Client: The target is a protein annotated as signal recognition particle, from Rhizobium sp. 60-20, or possibly one domain of it. My 92-residue minibinder is modelled against a site on its helices.

The target sequence is: MVILTVGMLGISTPCLAKDSGNLAMQLGRTLAAEQICDLTFDPDAIANFIKKNVPENDMEFSDLVSGSTVLTQSGAQSMSASSKVAFCTQEERVAHSLGFIK

The starting binder is: SKDKEIKNLLKKLEKQVDKLEKSVDDEKAKRFIRALRRQLRLFAKNEEFSEEDKRNIKMIADMIYQVVKKYGNEEISEEVEKILEELEKALQ

Here is the predicted structure of the unmutated complex.
């Protein structure tokens, strides 16, 4: 019996207008993966994503992204090889869904 | 009932994050910690938590764990770890 995950339907609708803070933290983790996982992101795609999803005057967004990126990079220093593979596999999928890599 | 417990734990966590912010001298770190506190406050206003809310709370909790490891003193670290343990159970 195949069990369909509810995640695709119930999870795929982000609350961007309500809460850009989680977006910033997700973005920070994903941006950290560029260095950690030796990925190459399209900088125009990143800029367009931010322009479309974040109000221009949200100064806290930048702080959340920057802090999340630094913390994730710092945490990666103590990551086991297996944990790093798991992290990079997931973050590559996220980067694809955000349009940063094709 | 679990939603009420999640809400209470988020409020307790917010108090510890506030203490952390006040104890840190690095201005960039202070701004990040202040922004994390604001995110906790936004979720703490909810009376119910969707599955997406719970995933987002787990992300916030992970960031708080990491920032407390980097900047926290022993008192804040012990209390935050206790709160995060209870929060993980409530989010099940």

How do they meet?

Consultant: Every structure and outcome here is computed, so each is a plausible estimate rather than a measurement. On binder helix 2, Arg31 and Arg38 form salt bridges with target Asp63 and Glu60, while Phe32 lies across target Leu64, Gly67, Ser68 and Leu71. On binder helix 3, Met59, Ile60 and Met63 gather around target Met25.

Client: What does the first trial, Phe32→Trp/Ala35→Gly/Asn56→Val/Ile60→Val, do to binding?

Consultant: It greatly weakens predicted binding. All four original residues touch the target, with Phe32 and Ala35 sharing its Leu64. The variant has no reliable placement, so crowding by tryptophan or helix loosening by glycine is only a guess.

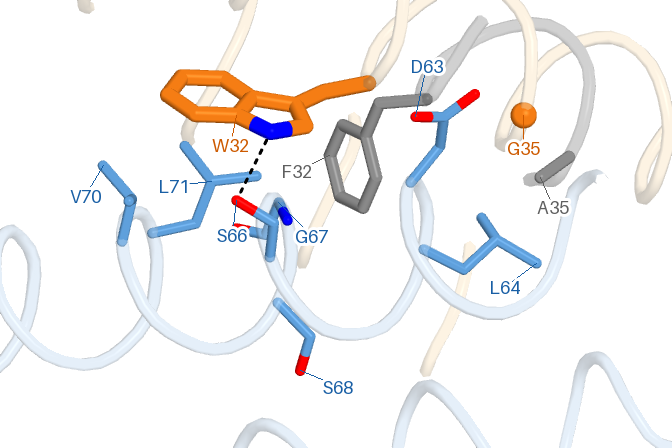
Phe32→Trp/Ala35→Gly, with old side chains gray, new ones orange, and target residues including Leu64 and Leu71 blue. Dashes in these pictures mark polar contacts in a single prediction; only those that persist from model to model count as bonds in the text.

Client: What is the net effect of Phe32→Asn/Asn46→Trp?

Consultant: A predicted loss, with the binder's position uncertain. Loop residue Asn46 only grazes target Lys18, whereas Phe32 has broad contacts that a short asparagine may not replace. Either substitution could be responsible.

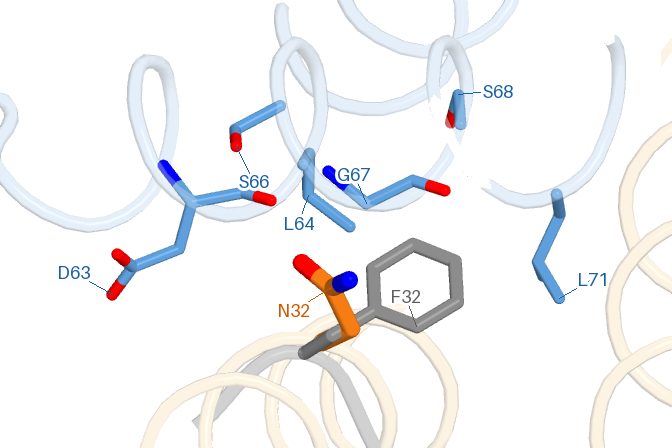
Phe32→Asn, overlaid on the earlier pose near target Leu64, Gly67 and Leu71.

Client: Would Arg31→Gly/Leu36→Phe/Arg38→Met/Ile60→Thr bind any differently?

Consultant: Yes, far more weakly in the prediction. No dependable complex emerges, but glycine and methionine cannot keep the salt bridges to target Asp63 and Glu60. The other substitutions may disturb packing near target Met25.

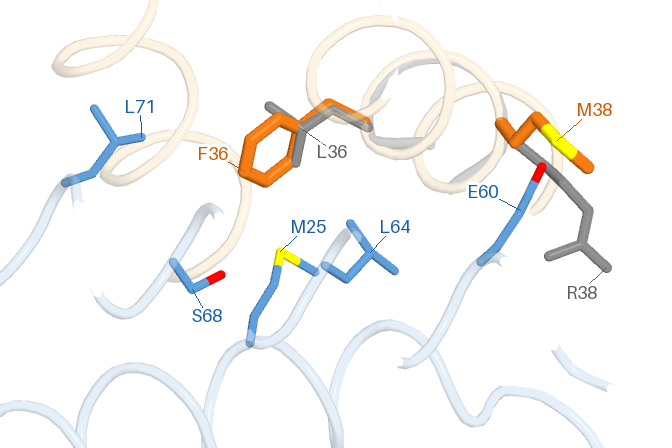
Leu36→Phe/Arg38→Met, overlaid on the earlier pose near target Met25, Glu60 and Leu64.

Client: Is Phe32→Asn/Ala35→Gln stronger or weaker than the incumbent?

Consultant: Weaker, as modelled. Both substitutions put polar amides where nonpolar side chains meet target Leu64. That could be costly, though the new arrangement is too uncertain to tell.

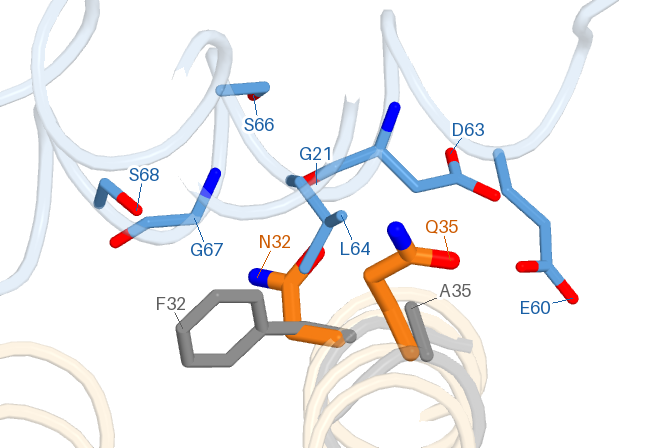
Phe32→Asn/Ala35→Gln, overlaid on the earlier pose near target Glu60, Leu64 and Gly67.

Client: What does Ala35→Arg/Asn56→Gln do?

Consultant: It weakens predicted binding. Simple packing gives way to a salt bridge from Arg35 to target Glu60 and a hydrogen bond from Gln56 to target Asn22. However, binder Arg31 loses packing against target Asp63, and binder Ile60 against target Met25. The longer side chains may spoil the surrounding fit.

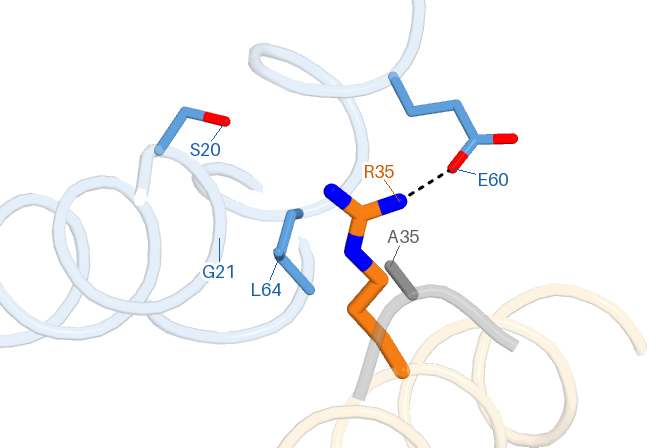
Ala35→Arg beside target Glu60 and Leu64.

Client: What is the net effect of Phe32→Leu/Arg55→Lys?

Consultant: A computed loss. Leu32 keeps target Gly67 and Leu71 but gives up Leu64 and Ser68, and binder Ala35 leaves target Glu60. Position 55 makes no lasting contact either way, so reduced packing is the likelier cause.

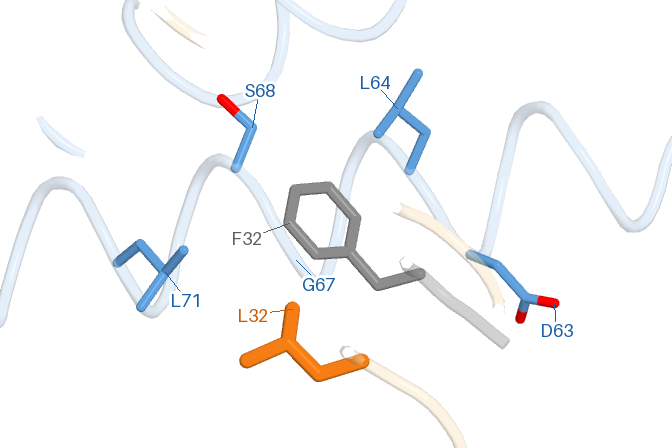
Phe32→Leu beside target Leu64, Gly67, Ser68 and Leu71.

Client: Would Gln39→Asn/Asn56→Leu change binding?

Consultant: Yes, it is expected to weaken. Gln39, which touches target Leu64, gets shorter, and position 56 loses its amide beside target Asn22. Reach and polarity may both matter, but there is no trustworthy pose to confirm it.

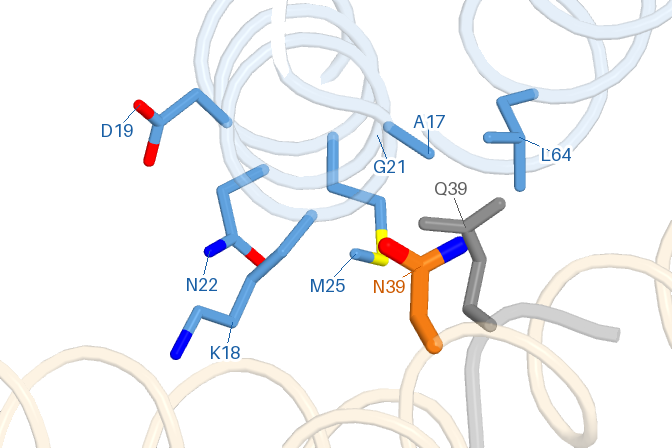
Gln39→Asn near target Asn22, Met25 and Leu64.

Client: Is Phe32→Tyr/Arg38→Lys/Glu52→Arg/Ile60→Tyr stronger or weaker?

Consultant: Predicted weaker, with its docking unresolved. The tyrosines may fit poorly where Phe32 meets target Leu64 and Ile60 meets target Met25. Lysine preserves the charge facing target Glu60, and binder Glu52 has no stable contact to lose.

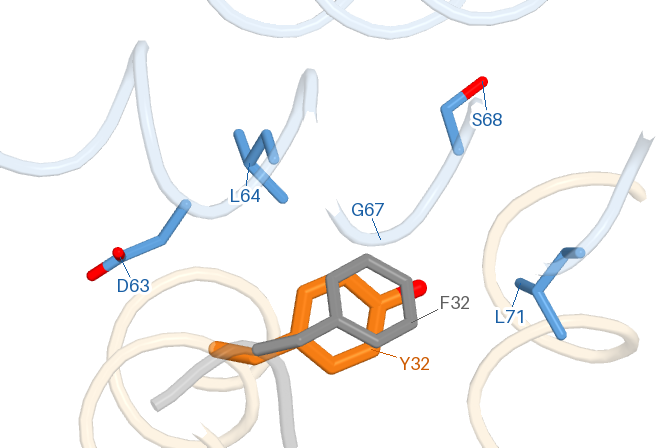
Phe32→Tyr near target Leu64, Gly67 and Leu71.

Client: What does Leu36→Ile/Asn56→His/Gln66→Glu/Val67→Tyr do?

Consultant: It sharply weakens modelled binding, so the starting design remains the incumbent. A new charge and a bulky ring arrive near target Leu71, and histidine replaces the amide beside target Asn22. Without a credible placement, the cause stays open.

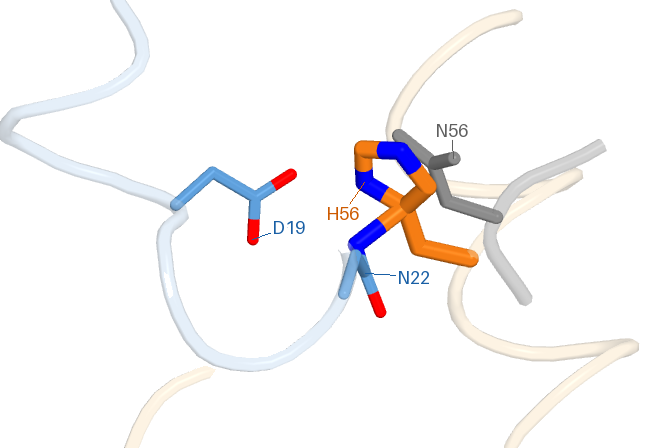
Asn56→His near target Asp19 and Asn22.

Client: What is the net effect of Arg38→Lys/Val67→Ala?

Consultant: A large predicted gain, and both are carried forward. Lys38 keeps the salt bridge to target Glu60, and Ala67, like valine, only brushes target Leu71. But the binder shifts: its Gln39 now hydrogen-bonds to target Asp19 and Asn22, and its Asn56 gains a backbone hydrogen bond with that same asparagine. Smaller side chains may let the helices settle differently, though neither substitution is isolated here.

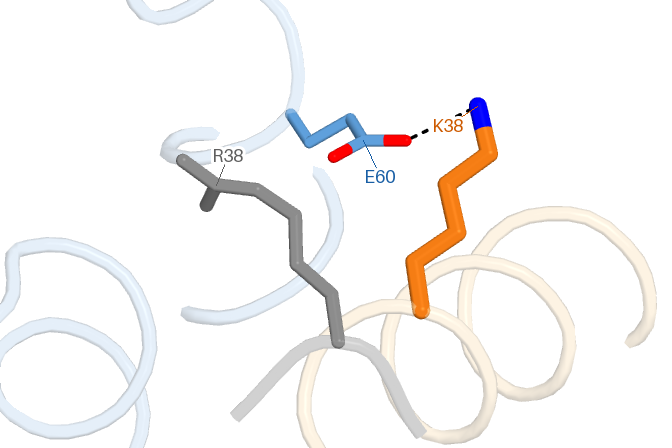
Arg38→Lys beside target Glu60.

Client: Would Phe43→Tyr/Asn46→Asp bind differently from this incumbent?

Consultant: Yes, more strongly by prediction, and both stay. Phe43 hardly reaches target Asn22, whereas Tyr43 hydrogen-bonds to it and rests against target Lys18. Asp46 gives a previously unengaged loop position a salt bridge to that lysine, which binder Gln39 and Leu42 also now contact. These gains appear to outweigh the losses, which include the hydrogen bond to target Asp19.

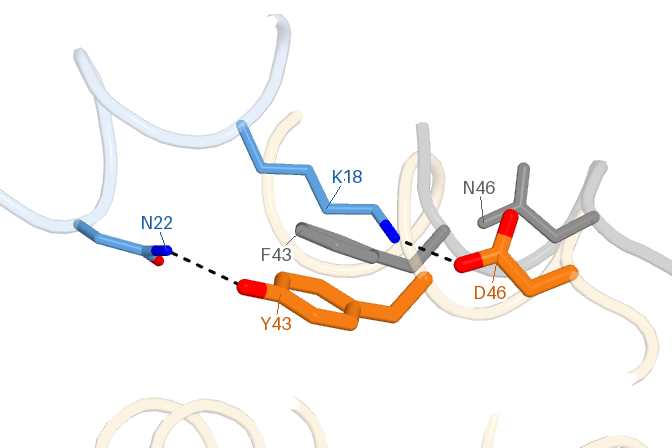
Phe43→Tyr/Asn46→Asp beside target Lys18 and Asn22.

Client: Is Phe32→Tyr/Asp46→Gln stronger or weaker?

Consultant: Weaker, as computed. Tyr32 lies against target Ser66 and Gly67, abandoning Leu64, Ser68 and Leu71. Gln46 trades the salt bridge with target Lys18 for a hydrogen bond. Binder Asp53 picks up a salt bridge to that lysine, apparently without making up the difference.

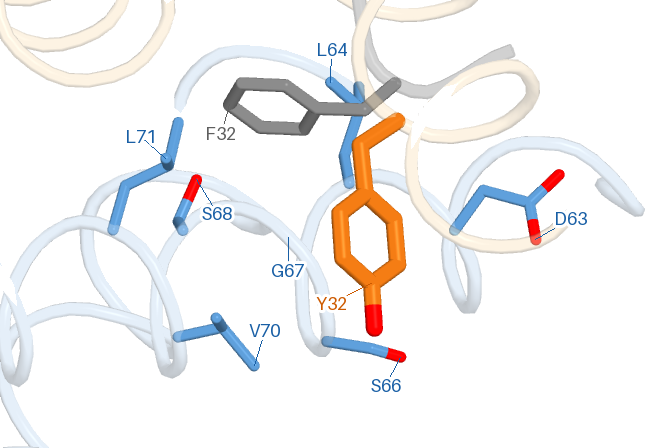
Phe32→Tyr beside target Leu64, Ser66, Gly67 and Leu71.

Client: What does Ala35→Gly/Asp46→Val do to binding?

Consultant: It is predicted to weaken it greatly. Without alanine's methyl group, position 35 loses target Glu60 and only skims Leu64. Valine forfeits the salt bridge to target Lys18. Both losses plausibly contribute, and glycine may also destabilize binder helix 2.

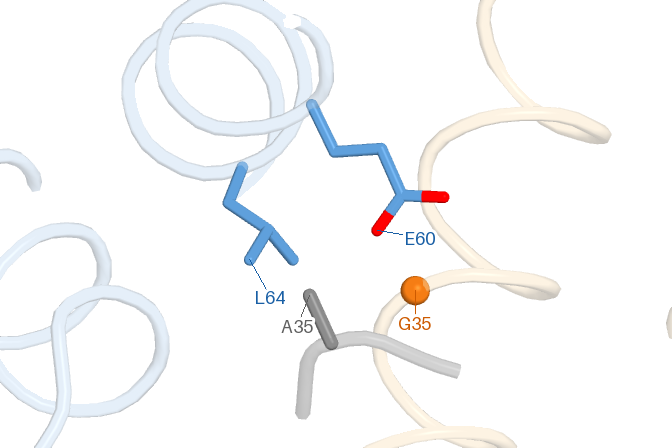
Ala35→Gly beside target Glu60 and Leu64.

Client: What is the net effect of Leu36→Met/Gln66→Arg?

Consultant: Essentially none is predicted, so the incumbent stands. Met36 turns a glancing contact with target Met25 into packing. Arg66 still touches target Leu71 but brings positive charge near target Arg29. The effects may cancel, or both may be small.

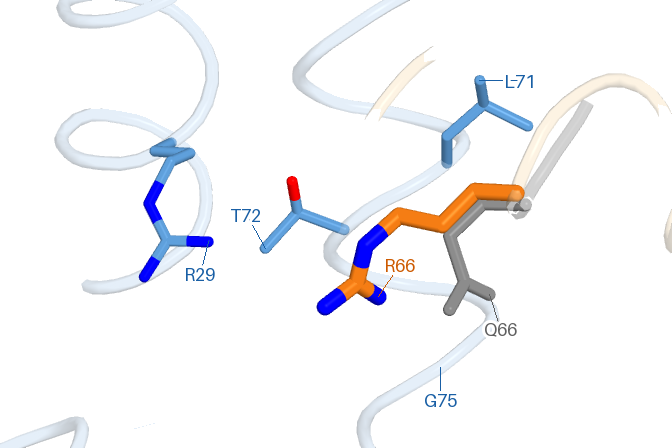
Gln66→Arg near target Arg29 and Leu71.

Client: Would Phe32→Gln/Arg34→Lys/Ala61→Leu/Met63→Phe bind any differently?

Consultant: Yes, more strongly as modelled, and all four are kept. Gln32 gives up much of the ring's packing but retains target Gly67 and hydrogen-bonds to Ser66. Phe63 reaches target Met25 as well as the Ser68 and Leu71 that methionine touches, plausibly suiting this largely nonpolar patch. Binder Leu36 also closes onto target Leu64. Positions 34 and 61 make no persistent target contact, but no single substitution can take the credit.

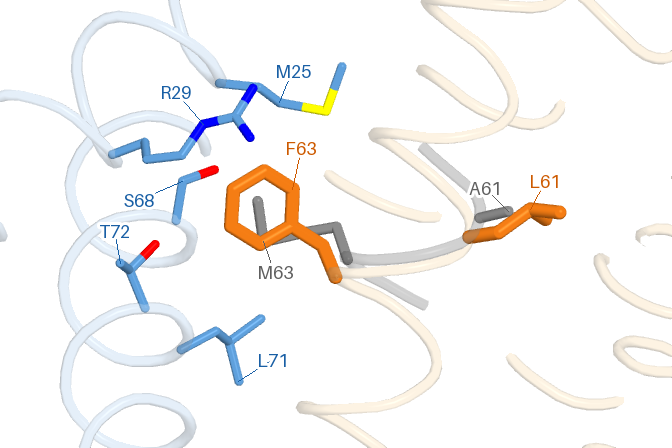
Met63→Phe/Ala61→Leu, with target Met25, Ser68 and Leu71.

Client: Is Ser50→Asp/Gln66→Met stronger or weaker?

Consultant: Neither, it is predicted about on par and is not adopted. Met66 leans on target Leu71 as glutamine does, and loop position 50 stays unengaged. Binder Lys70 gains target Leu71, while binder Met59 loses target Arg29.

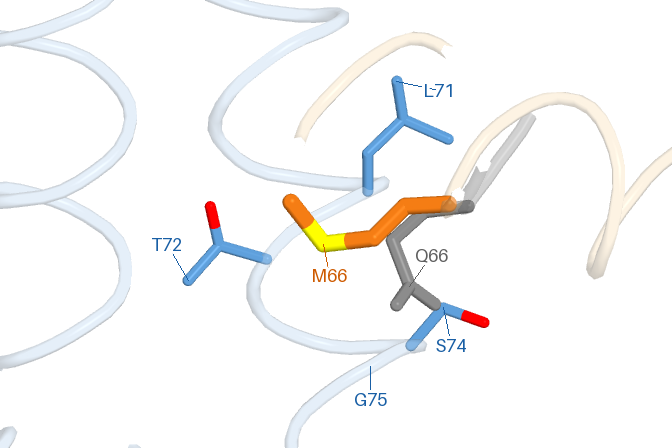
Gln66→Met near target Leu71 and Ser74.

Client: What does Lys58→Arg/Gln66→Met do?

Consultant: Nothing notable; computed binding holds steady and the incumbent stays. Position 58 has no regular target partner, and Met66 again keeps target Leu71. This suggests that the contact does not need glutamine's amide.

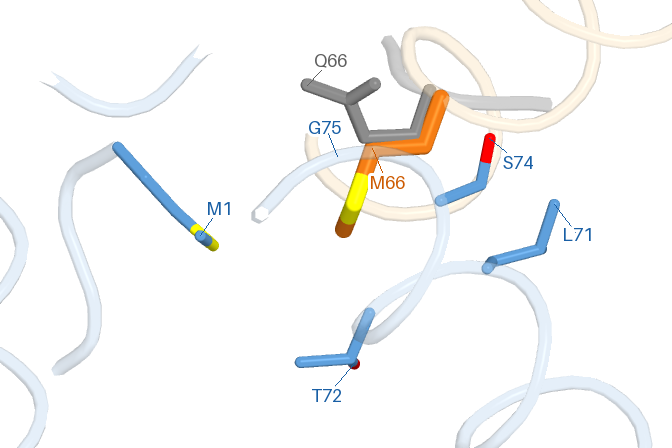
Gln66→Met near target Leu71, Thr72 and Gly75.

Client: What is the net effect of Tyr43→Lys/Ala67→Met?

Consultant: A large predicted loss. Lys43 still hydrogen-bonds to target Asn22 but loses the ring's packing against target Lys18, which may also repel it. Ala67 by now sits against target Leu71, yet the larger methionine scarcely touches it. Binder Gln32 also moves from target Ser66 and Gly67 to Asp63, suggesting a wider disturbance.

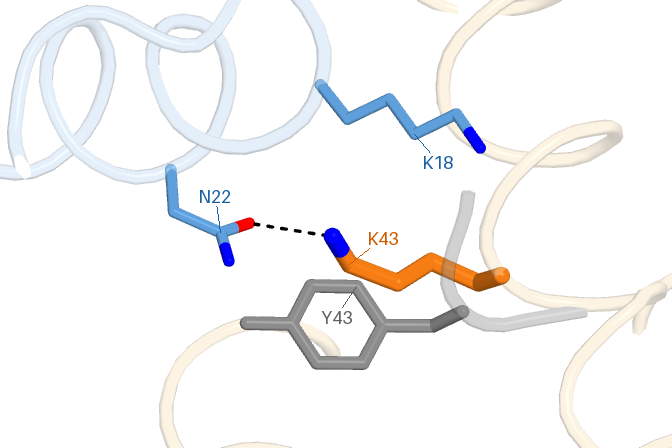
Tyr43→Lys beside target Lys18 and Asn22.

Client: Would Arg31→Lys/Leu36→Phe change binding?

Consultant: Yes, it is expected to weaken. Lys31 keeps the charge but loses the salt bridge to target Asp63. Phe36 spreads beyond target Leu64 onto Met25, Gly67 and Ser68, while binder Phe63 loses target Met25, Ser68 and Leu71. The two rings seem to compete for one surface.

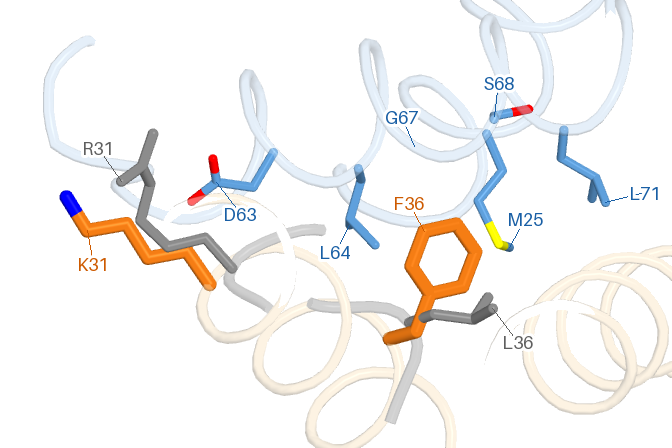
Arg31→Lys/Leu36→Phe near target Met25, Asp63, Leu64 and Ser68.

Client: Which design is best overall?

Consultant: The incumbent, carrying Phe32→Gln/Arg34→Lys/Arg38→Lys/Phe43→Tyr/Asn46→Asp/Ala61→Leu/Met63→Phe/Val67→Ala. It is predicted to bind far better than the start, with a confidently modelled interface.

Its sequence is: SKDKEIKNLLKKLEKQVDKLEKSVDDEKAKRQIKALRKQLRLYAKDEEFSEEDKRNIKMILDFIYQAVKKYGNEEISEEVEKILEELEKALQ

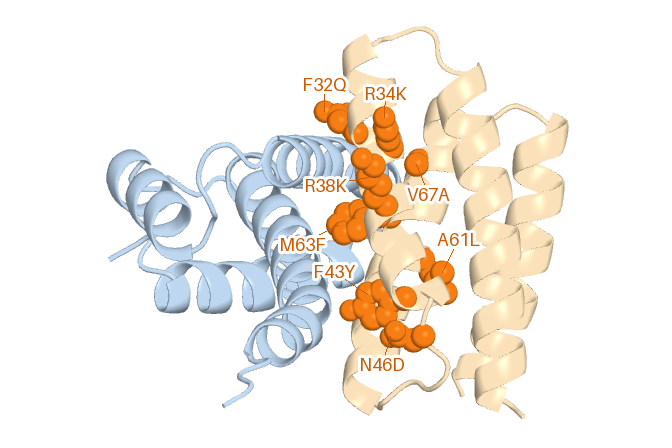
The final complex, with the target pale blue, the binder pale orange, and side chains that differ from the start as orange spheres.

Client: So what does this target want from a binder?

Consultant: The predictions favor a nonpolar center flanked by matched charges and hydrogen bonds. Binder Leu36, Met59, Ile60 and Phe63 cover the patch formed by target Met25, Leu64 and Leu71. Binder Arg31 and Lys38 pair with target Asp63 and Glu60, and an acidic residue at 46 pairs with target Lys18. Around target Asn22, the favored partners are the amides of Gln39 and Asn56 and the hydroxyl-bearing ring of Tyr43.

They also favor alanine at binder positions 35 and 67. Position 32 is selective without requiring a ring, since hydrogen-bonding glutamine serves in the best design, while position 66 is more tolerant.

They disfavor glycine or long side chains at 35, bulk at 67, a ring at 36 alongside Phe63, lysine at 43, and giving up the salt bridges. Because every trial combines substitutions, these preferences for individual positions remain inferences.